The binder covers a pocket on dihydropteroate synthase, a bacterial enzyme of folate synthesis, along with the rim around it. Strands bearing polar and charged side chains line the floor, while loops and short stretches of helix form the edges.

Target sequence: MITIEQIESPKIMGIINLTPDSFYEKSRCTTDEQFCRRYEQMLADGVDIIDIGACSTRPGSKPVSKEEEWELLKPALKRVLRDYPASEISIDTFRSSIVELAYDFVGDFIVNDISAGEDDPGMLPMVAKLELPYIAMHKRGTPETMQTLCQYDNVTEDVRSYFLDFVKRANDLGINQLILDPGFGFAKTIEQNYELFCGLERMKIETGKTRKYYPVLVGISRKSMIYRYLGSTPDEVLHASSALHLQALLKGADILRVHDVKEAAEVLKLYEIITKFDV

The 73-residue minibinder meets this surface mainly through its second and third helices, the loop between them and its N-terminal tail.

Starting binder sequence: MSIEQMSLDEIREYMMKYINKYKYYKETGASDEDPEDLRNKIDQLLDYIGYLGKDDGLLDLQNDLVKQFNAVL

The predicted pose of the binder on its target:
């Protein structure tokens, strides 16, 4: 059973996308072959948790239906269960029905819900019922409106206050396995992202249980806080992302959500040796 | 319409509308909204595309859109 107690040292979270775009129909590889190749590469690179999501960018602009989302996820989850049974997964979904189907199919996993339960009133009750770890991310508004919601007195303390309130509400619903994500790039200016990053230790919130603090997840890989500030592009900022990942670990990050697993795992190895001799 | 509901072509058209508004500001000095707010909107939307960029098509689109915006800056 996956629990926040099992996060005893920093972890690398990799990302796998399940979107059978019509573009892939011209590929030499099937979607299943692409999934396994990427999954196995991440394992070889030292990933600890793989975040699996399904979205569709097909022509016609329709939202991925529940049935369509499950049709994308099920084959991938079947492969994980069969071939990678010891690996840890996160499932990126806003639908409680998908959480239930996935739980019945593979058992325990981390729920990664960018809507923080706002898009499905059944999500938080489902997470509580199944006793699954849940990633709570700070954001305001939607991706299309959030730029108008960047007004903070002190972004670090305002995000901390949000987590204190969310933790209380989640605990009242019976959700005790929370992972806290400050939401870098979500309703924050570049300067506010750096203010929040420098204040990352303020995201440590006491559980009142065996593990002293809820785990903190940091997702800064390839974001505009890096490439815009440097005048660069997402694919050119691996070195800069690595420098900030080391800083995030030193500031108490427990999970790094990254696009580049090998490089993040190397940073984690350096973090471990550095902190070994700082004691 | 939410970005996650759009095709790759629709996302490109959506984002290029904002990038072209910023380009007009840079060329003329004129804007009907705060240019810093417009820049923040473009960057935050590009970050969201990168977050969704769990497939190579979205990450490639993000990179291309950032390159086009950089050329305007």
């Amino acid at each position: 059973m996956i629990t926040i107690e099992q996060i005893e040292s920093p972890k690398i979270m990799g990302i796998i996308n399940l979107t059978p775009d019509s573009f892939y129909e011209k590929s030499r590889c099937t979607t299943d072959e692409q999934f396994c190749r990427r999954y196995e590469q991440m394992l070889a690179d030292g990933v600890d948790i793989i975040d699996i999501g399904a979205c569709s960018t097909r022509p016609g602009s329709k939202p991925v239906s529940k049935e369509e989302e499950w049709e994308l996820l099920k084959p991938a989850l079947k492969r994980v269960l069969r071939d990678y049974p010891a690996s840890e997964i996160s499932i990126d979904t806003f639908r409680s029905s998908i959480v239930e189907l996935a739980y019945d199919f593979v058992g325990d996993f981390i729920v990664n819900d960018i809507s923080a339960g706002e898009d499905d009133p059944g999500m938080l009750p489902m997470v509580a019922k199944l006793e699954l770890p849940y990633i709570a991310m700070h954001k305001r508004g939607t991706p299309e409106t959030m730029q108008t919601l960047c007004q903070y007195d002190n972004v670090t303390e305002d995000v901390r206050s949000y987590f204190l309130d969310f933790v209380k509400r989640a605990n009242d619903l019976g959700i005790n396995q929370l992972i806290l994500d400050p939401g870098f790039g979500f309703a924050k200016t570049i300067e506010q992202n750096y203010e929040l990053f420098c204040g990352l230790e303020r995201m440590k919130i006491e559980t009142g249980k065996t593990r002293k603090y809820y785990p903190v997840l940091v997702g800064i890989s390839r974001k505009s806080m890096i490439y815009r500030y440097l005048g660069s592009t997402p694919d050119e900022v691996l070195h800069a992302s690595s420098a900030l990942h080391l800083q995030a670990l030193l500031k108490g990050a427990d999970i790094l959500r990254v696009h580049d697993v090998k490089e993040a795992a190397e940073v984690l190895k350096l973090y471990e040796i550095i902190t070994k001799f700082d004691v | 319409m939410s970005i996650e509901q759009m095709s790759l072509d629709e996302i490109r058209e959506y984002m290029m509308k904002y990038i072209n508004k910023y380009k007009y500001y840079k060329e003329t000095g004129a804007s009907d909204e705060d240019p810093e707010d417009l820049r923040n909107k473009i960057d935050q939307l590009l970050d969201y595309i990168g977050y969704l960029g769990k497939d190579d098509g979205l990450l490639d689109l993000q990179n291309d859109l950032v390159k086009q915006f950089n050329a305007v800056l």

Every structure and binding outcome here is computed rather than measured. Each variant is made from the best design so far and compared with it. Target residues are marked as such; all others belong to the binder.

Does K41F, which replaces a helix 2 lysine resting against target Q147, improve binding?

Prediction: No; binding is neither better nor worse. The phenylalanine touches target E144 as well as Q147, while M1 loses contact with target S61. Any gain may be offset, and the lysine stays.

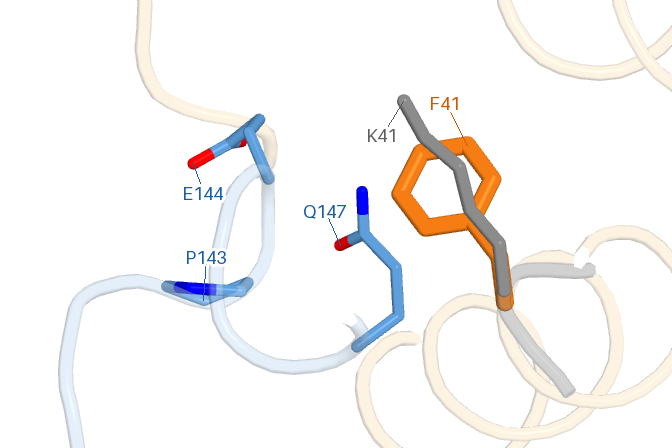
K41F, with the old side chain in gray, the new one in orange, and target P143, E144 and Q147 in blue. Only one of the repeated predictions is pictured each time, with dashes for its possible hydrogen bonds; a bond that most other predictions lack is treated as absent in the text.

D47 in helix 2 lies against target K223 and hydrogen-bonds to target S224, while N70 in helix 3 bonds to target R228 and the backbone of target S232. Is D47G/N70H favourable or unfavourable?

Prediction: Strongly unfavourable. The binder can no longer be placed reliably on the target. Lost hydrogen bonds and a helix loosened by glycine are plausible causes, but the two swaps cannot be separated.

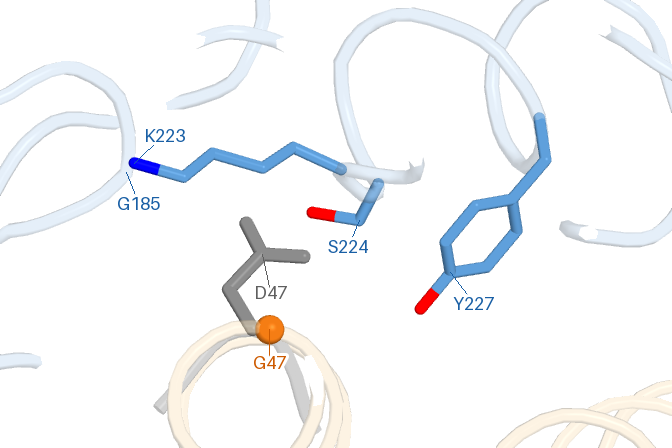
D47G beside target G185, K223, S224 and Y227.

N63 in helix 3 touches target D235 and hydrogen-bonds to its backbone. Does N63D impair binding?

Prediction: No; binding is left intact. Aspartate keeps that bond and adds one to target T233, but puts a negative charge beside target D235. Elsewhere, K54 loses its salt bridge to target D92. Gains and losses may cancel, and the starting design stands.

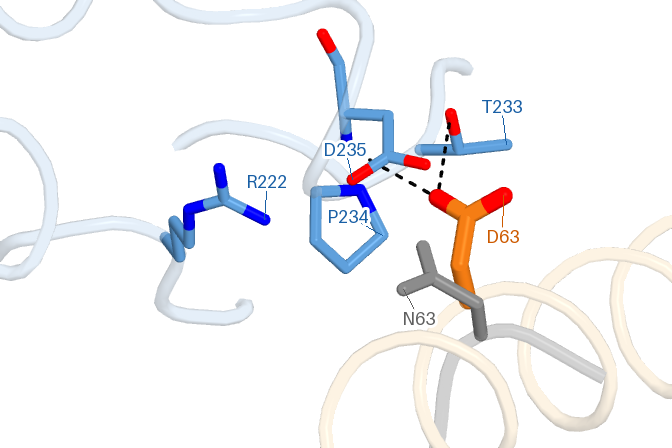
N63D near target T233, P234 and D235.

E4 in the tail sits near the like-charged target E144. K54, in the loop after helix 2, contacts target I15, I16 and N17 and pairs with target D92, but is close to the positive target R257. G57 grazes target Y24. Is E4R/K54G/G57A an improvement?

Prediction: Yes, a large one, and all three swaps are carried forward. R4 takes over the salt bridge to target D92 and bonds backbone to backbone with target S56. The G54 backbone bonds to target R38, while A57 makes no lasting contact. Supplying the positive charge from the tail may anchor that segment and ease repulsion in the pocket, though no single swap can be credited.

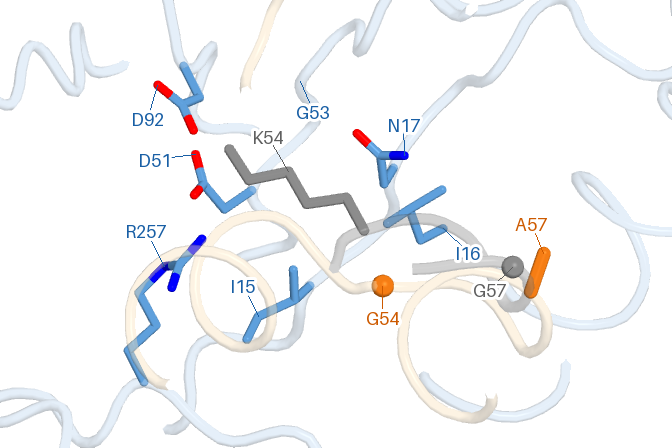
K54G and G57A with target I15, N17, D92 and R257.

I3 and G54 bond through their backbones to target E144 and R38 respectively, and N63 bonds to target D235. Is I3L/G54Y/N63D favourable or unfavourable?

Prediction: Very unfavourable. L3 keeps its backbone bond, Y54 presses against target N17, T19 and C55, and D63 faces target D235 with like charge and no hydrogen bond. Since N63D was neutral earlier, suspicion falls on the bulky tyrosine distorting the loop, where G53 loses a bond to target H259.

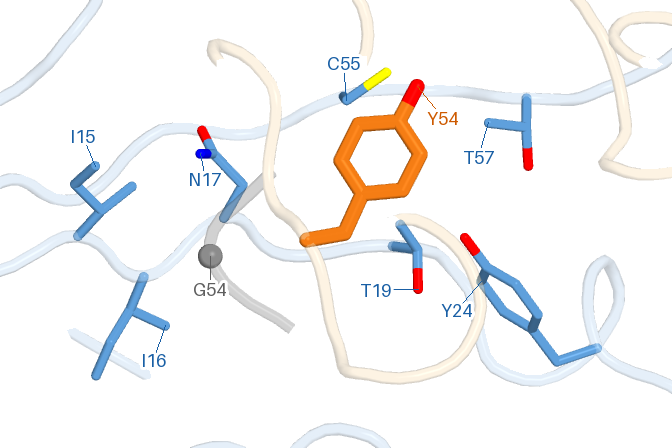
G54Y among target N17, T19, Y24 and C55.

Does R4E/N63F impair binding, where R4 holds target S56 and D92 and N63 hydrogen-bonds to target D235?

Prediction: Yes, binding is impaired. E4 only brushes target C55 and S56, and F63 rests on target D235 without bonding. Each swap removes polar contacts, so either could be responsible.

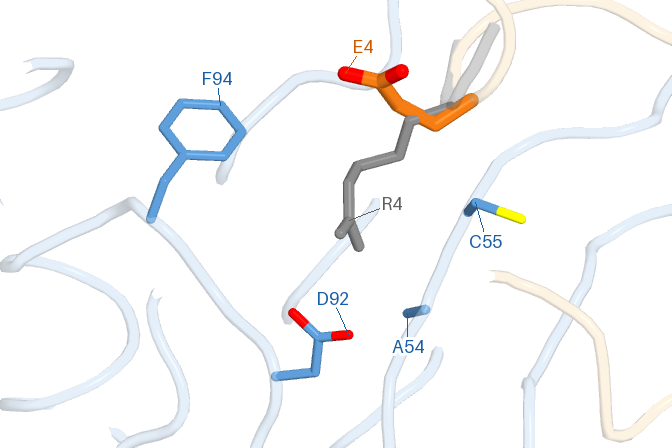
R4E near target A54, C55, D92 and F94.

Does N63Y alone, replacing the asparagine bonded to the side chain and backbone of target D235, improve binding?

Prediction: No, it is a regression. Tyrosine lies against target T233 and D235 without either bond, and K67 loses its contact with target T233. A ring seems a poor substitute for a small polar group here.

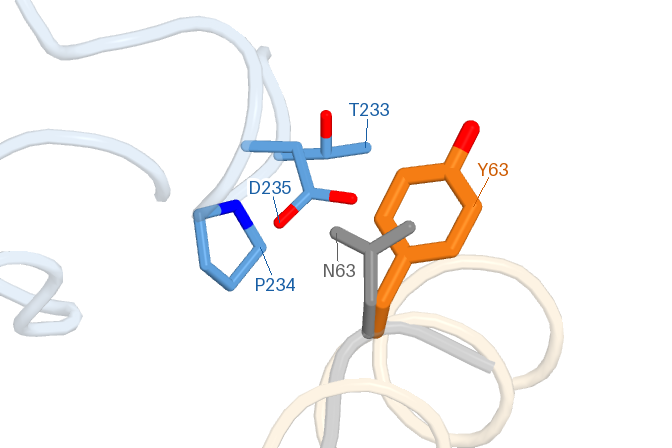
N63Y beside target T233, P234 and D235.

M6 in the tail skims target S56. Y51 reaches from helix 2 into the pocket, touching target I114, F186 and R257 and hydrogen-bonding to target N112. Is M6R/Y51E favourable or unfavourable?

Prediction: Unfavourable. R6 finds no stable partner. E51 forms salt bridges with target K223 and R257, but approaches the negative target D181 and gives up target N112 and I114. The new charge pairs probably do not repay burying a carboxylate and losing the ring, although M6R may contribute.

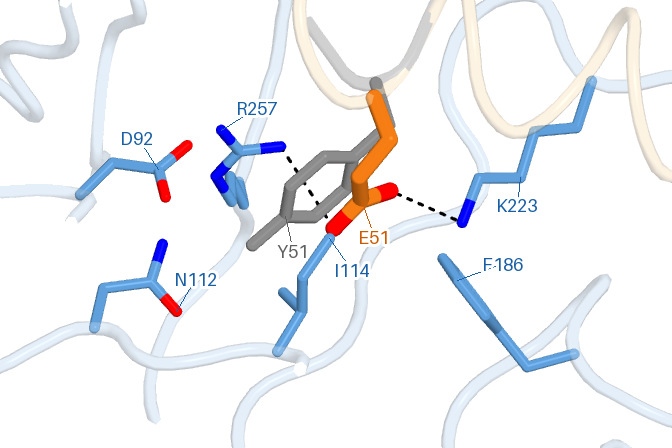
Y51E among target N112, I114, F186, K223 and R257.

K41 now touches target Q147 and bonds to the backbone of target E144. Does K41F impair binding in this setting?

Prediction: No, it improves binding, and the swap is kept. The ring lies across target E144, M146 and Q147, while S2 gains a bond to target E144 and N40 reaches target T189. The same swap was neutral when the ring lacked the methionine contact, so that hydrophobic pairing may make the difference.

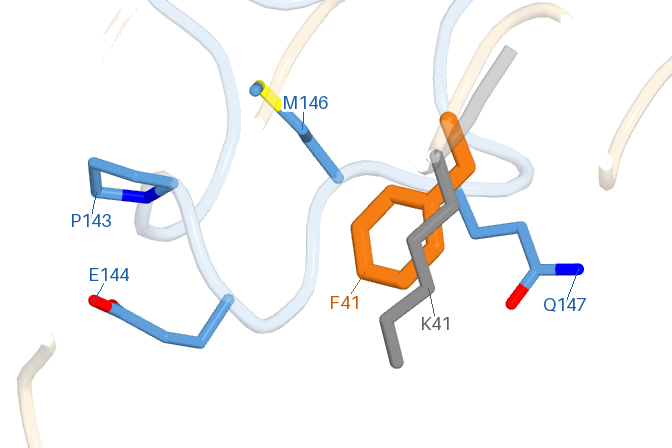
K41F with target P143, E144, M146 and Q147.

L45 in helix 2 makes only glancing contact with target P143, E144 and M146. Is L45Y an improvement?

Prediction: No, a regression. Tyrosine meets target P143 and hydrogen-bonds to target E144, but S2 and I3 both lose their bonds to that glutamate. The new contact appears to come at the tail's expense.

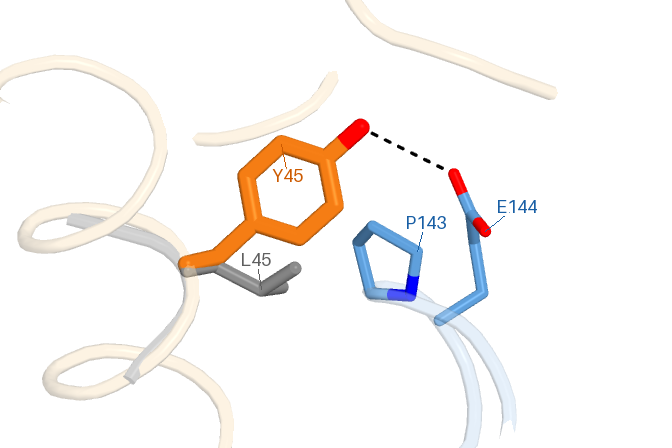
L45Y beside target P143 and E144.

M6 and the loop residue D55 lightly touch target S56 and R38 respectively, and N63 bonds to target D235. Is M6S/D55W/N63L favourable or unfavourable?

Prediction: Unfavourable. W55 spreads over target I16, S22, Q34 and R38, S6 has no steady partner, and L63 touches target T233 and D235 without bonding. The binder shifts, and the tail loses its links to target E144 and D92. Those losses likely outweigh the added surface.

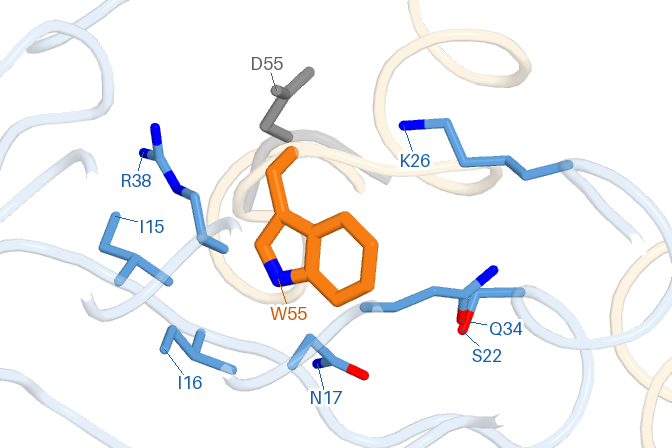
D55W near target I16, S22, Q34 and R38.

The I3 backbone bonds to target E144. In helix 2, D43 touches target S224 and forms a salt bridge with target R228, while L45 sits loosely by target P143. Does I3S/D43G/L45M impair binding?

Prediction: Yes, severely. In a shifted pose, M45 contacts target P59 and P143, but S3 only skims the area around target P63, and G43 holds nothing. The lost salt bridges of D43 and, indirectly, R4 are a likely cause.

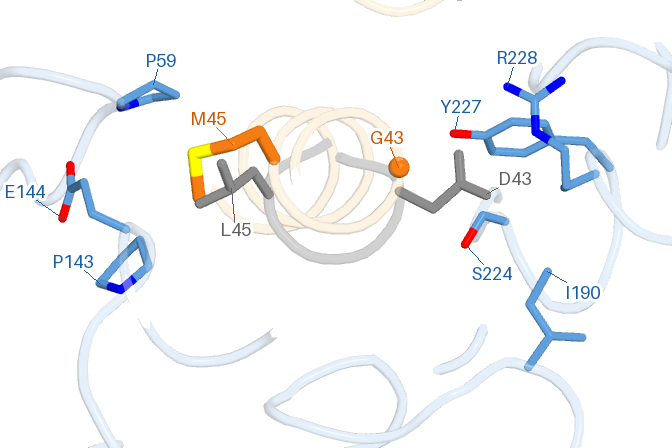
L45M and D43G with target P59, P143, S224 and R228.

Q5 in the tail touches target P63 and bonds to the backbone of target V64. Y14 in helix 1 grazes target E144, and D56 in helix 3 bonds to target N17. Does Q5I/Y14N/D56E improve binding?

Prediction: No, it is a large regression. I5 contacts target F23 and V64, N14 bonds to the backbone of target G60, and E56 has no lasting contact. Again the binder moves and the tail releases target E144 and D92, which may explain the drop without revealing which swap caused it.

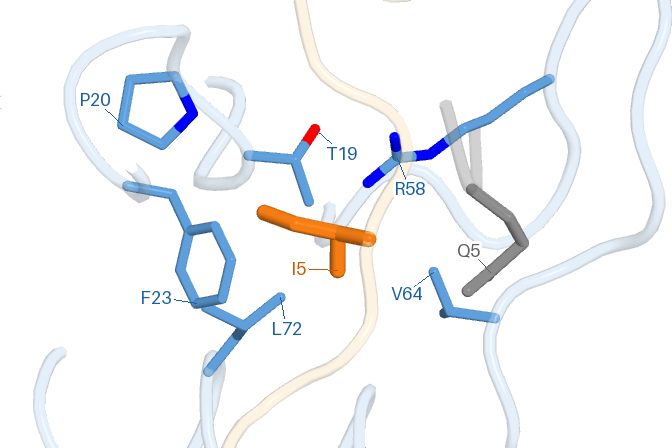
Q5I near target F23, R58 and V64, with the old binder laid onto the new pose.

In helix 2, Q44 touches target M146 and bonds to the backbone of target A187 and K188, while the G50 backbone bonds to target H259. Is Q44N/G50A favourable or unfavourable?

Prediction: Favourable, and both swaps are carried forward. N44 keeps those bonds and adds one to the backbone of target G185; A50 retains the bond to target H259. The shorter amide may fit the target loop better, and alanine may steady the helix, but their shares are unknown.

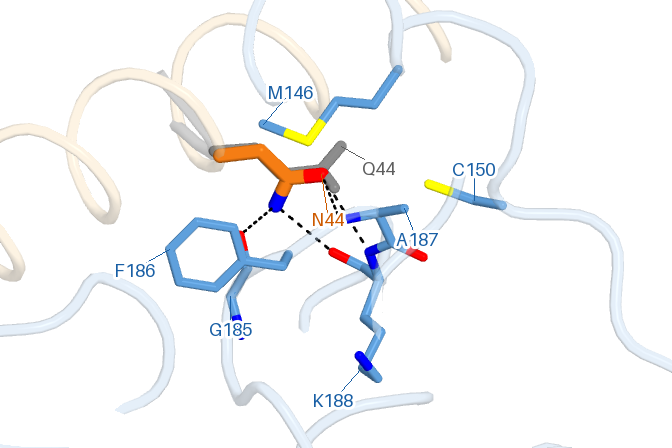
Q44N with target M146, G185, A187 and K188.

D43 pairs with target R228, L46 brushes target Y227 and R228, and A57 now rests on target Y24. Does D43T/L46S/A57V impair binding?

Prediction: Yes, greatly. S46 bonds to target Y227 and V57 touches target F23 and Y24, but T43 scarcely reaches target S224 and the salt bridge is gone. Both variants lacking D43 fare badly, suggesting that its charge matters, though losing L46 could also weaken the binder's fold.

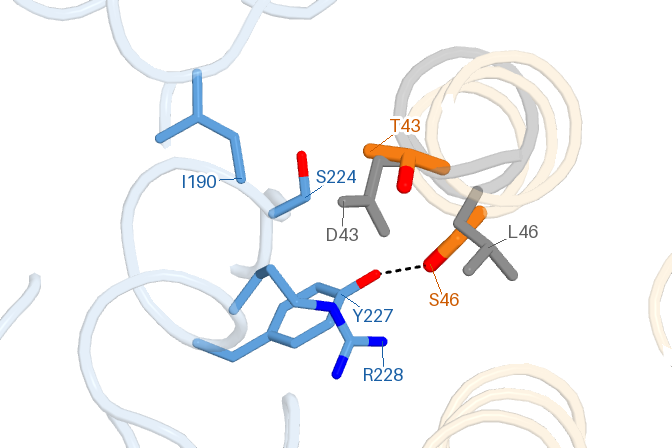
D43T and L46S beside target S224, Y227 and R228.

Y48 in helix 2 nestles against target I114, P143 and F186. Is Y48E an improvement?

Prediction: No; binding is about the same, and the tyrosine stays. Of those partners, glutamate keeps only target F186. New contacts from E33 and L38 to target M146 may compensate.

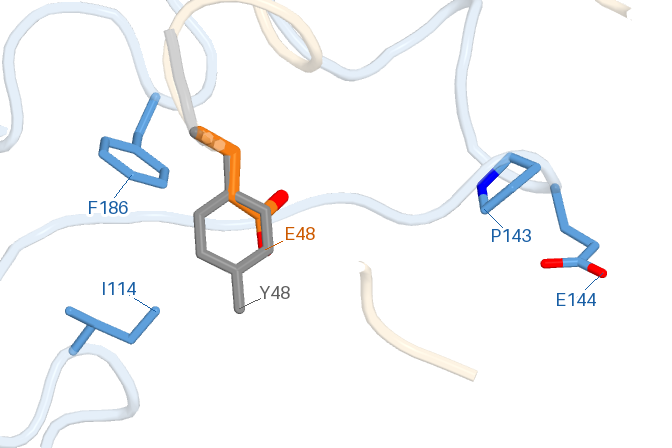
Y48E among target I114, P143 and F186.

S2 hydrogen-bonds to target E144, and Y48 still occupies its hydrophobic patch. Is S2D/Y48E favourable or unfavourable?

Prediction: Neither; it looks neutral, and neither swap is kept. D2 has no stable contact, and E48 again touches only target F186. The serine's bond seems dispensable, though the contacts do not clearly explain why these losses cost so little.

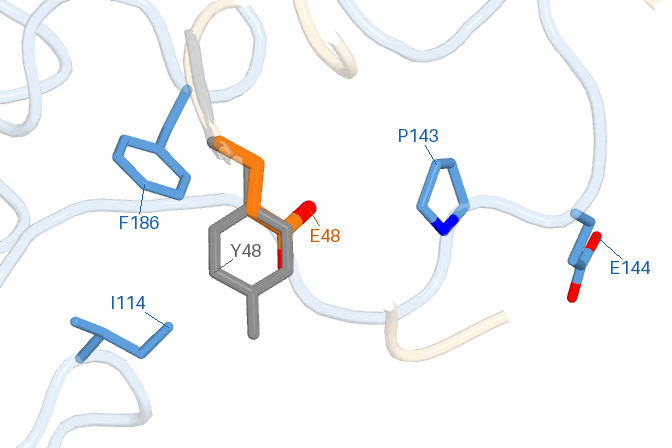
Y48E in the S2D/Y48E variant, with target I114, P143, E144 and F186.

The best design overall carries E4R/K41F/Q44N/G50A/K54G/G57A and is predicted to bind far better than the start, with a confidently modelled interface.

Final binder sequence: MSIRQMSLDEIREYMMKYINKYKYYKETGASDEDPEDLRNFIDNLLDYIAYLGGDDALLDLQNDLVKQFNAVL

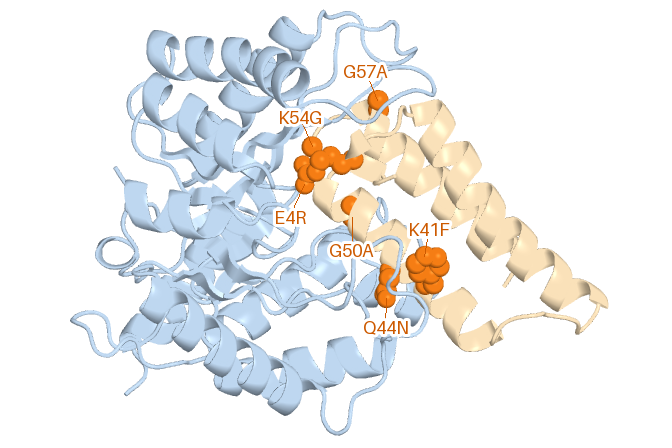
The final complex, with the target in pale blue, the binder in pale orange and side chains that differ from the start as orange spheres.

What, then, does this target want from a binder? Along helix 2, the predictions favour a phenylalanine at 41 that can reach target M146, a short amide at 44 for the backbone of target G185 to K188, aspartates at 43 and 47 for target R228 and S224, and tyrosine at 51 in the pocket. They also favour arginine at 4 paired with target D92, alongside glycine at 54 and alanines at 50 and 57. On helix 3, they favour small hydrogen-bonding side chains at 63 and 70. Apart from positions 41 and 63, these preferences are inferred from combined swaps.

Position 48 tolerates glutamate, and position 2 accepts aspartate alongside it. The predictions disfavour tyrosine at 45 or 63 and, less certainly, large rings at 54 and 55 or an acid at 51. Above all, they argue against adding surface contact at the cost of the salt bridges and hydrogen bonds that hold the tail and helices in place.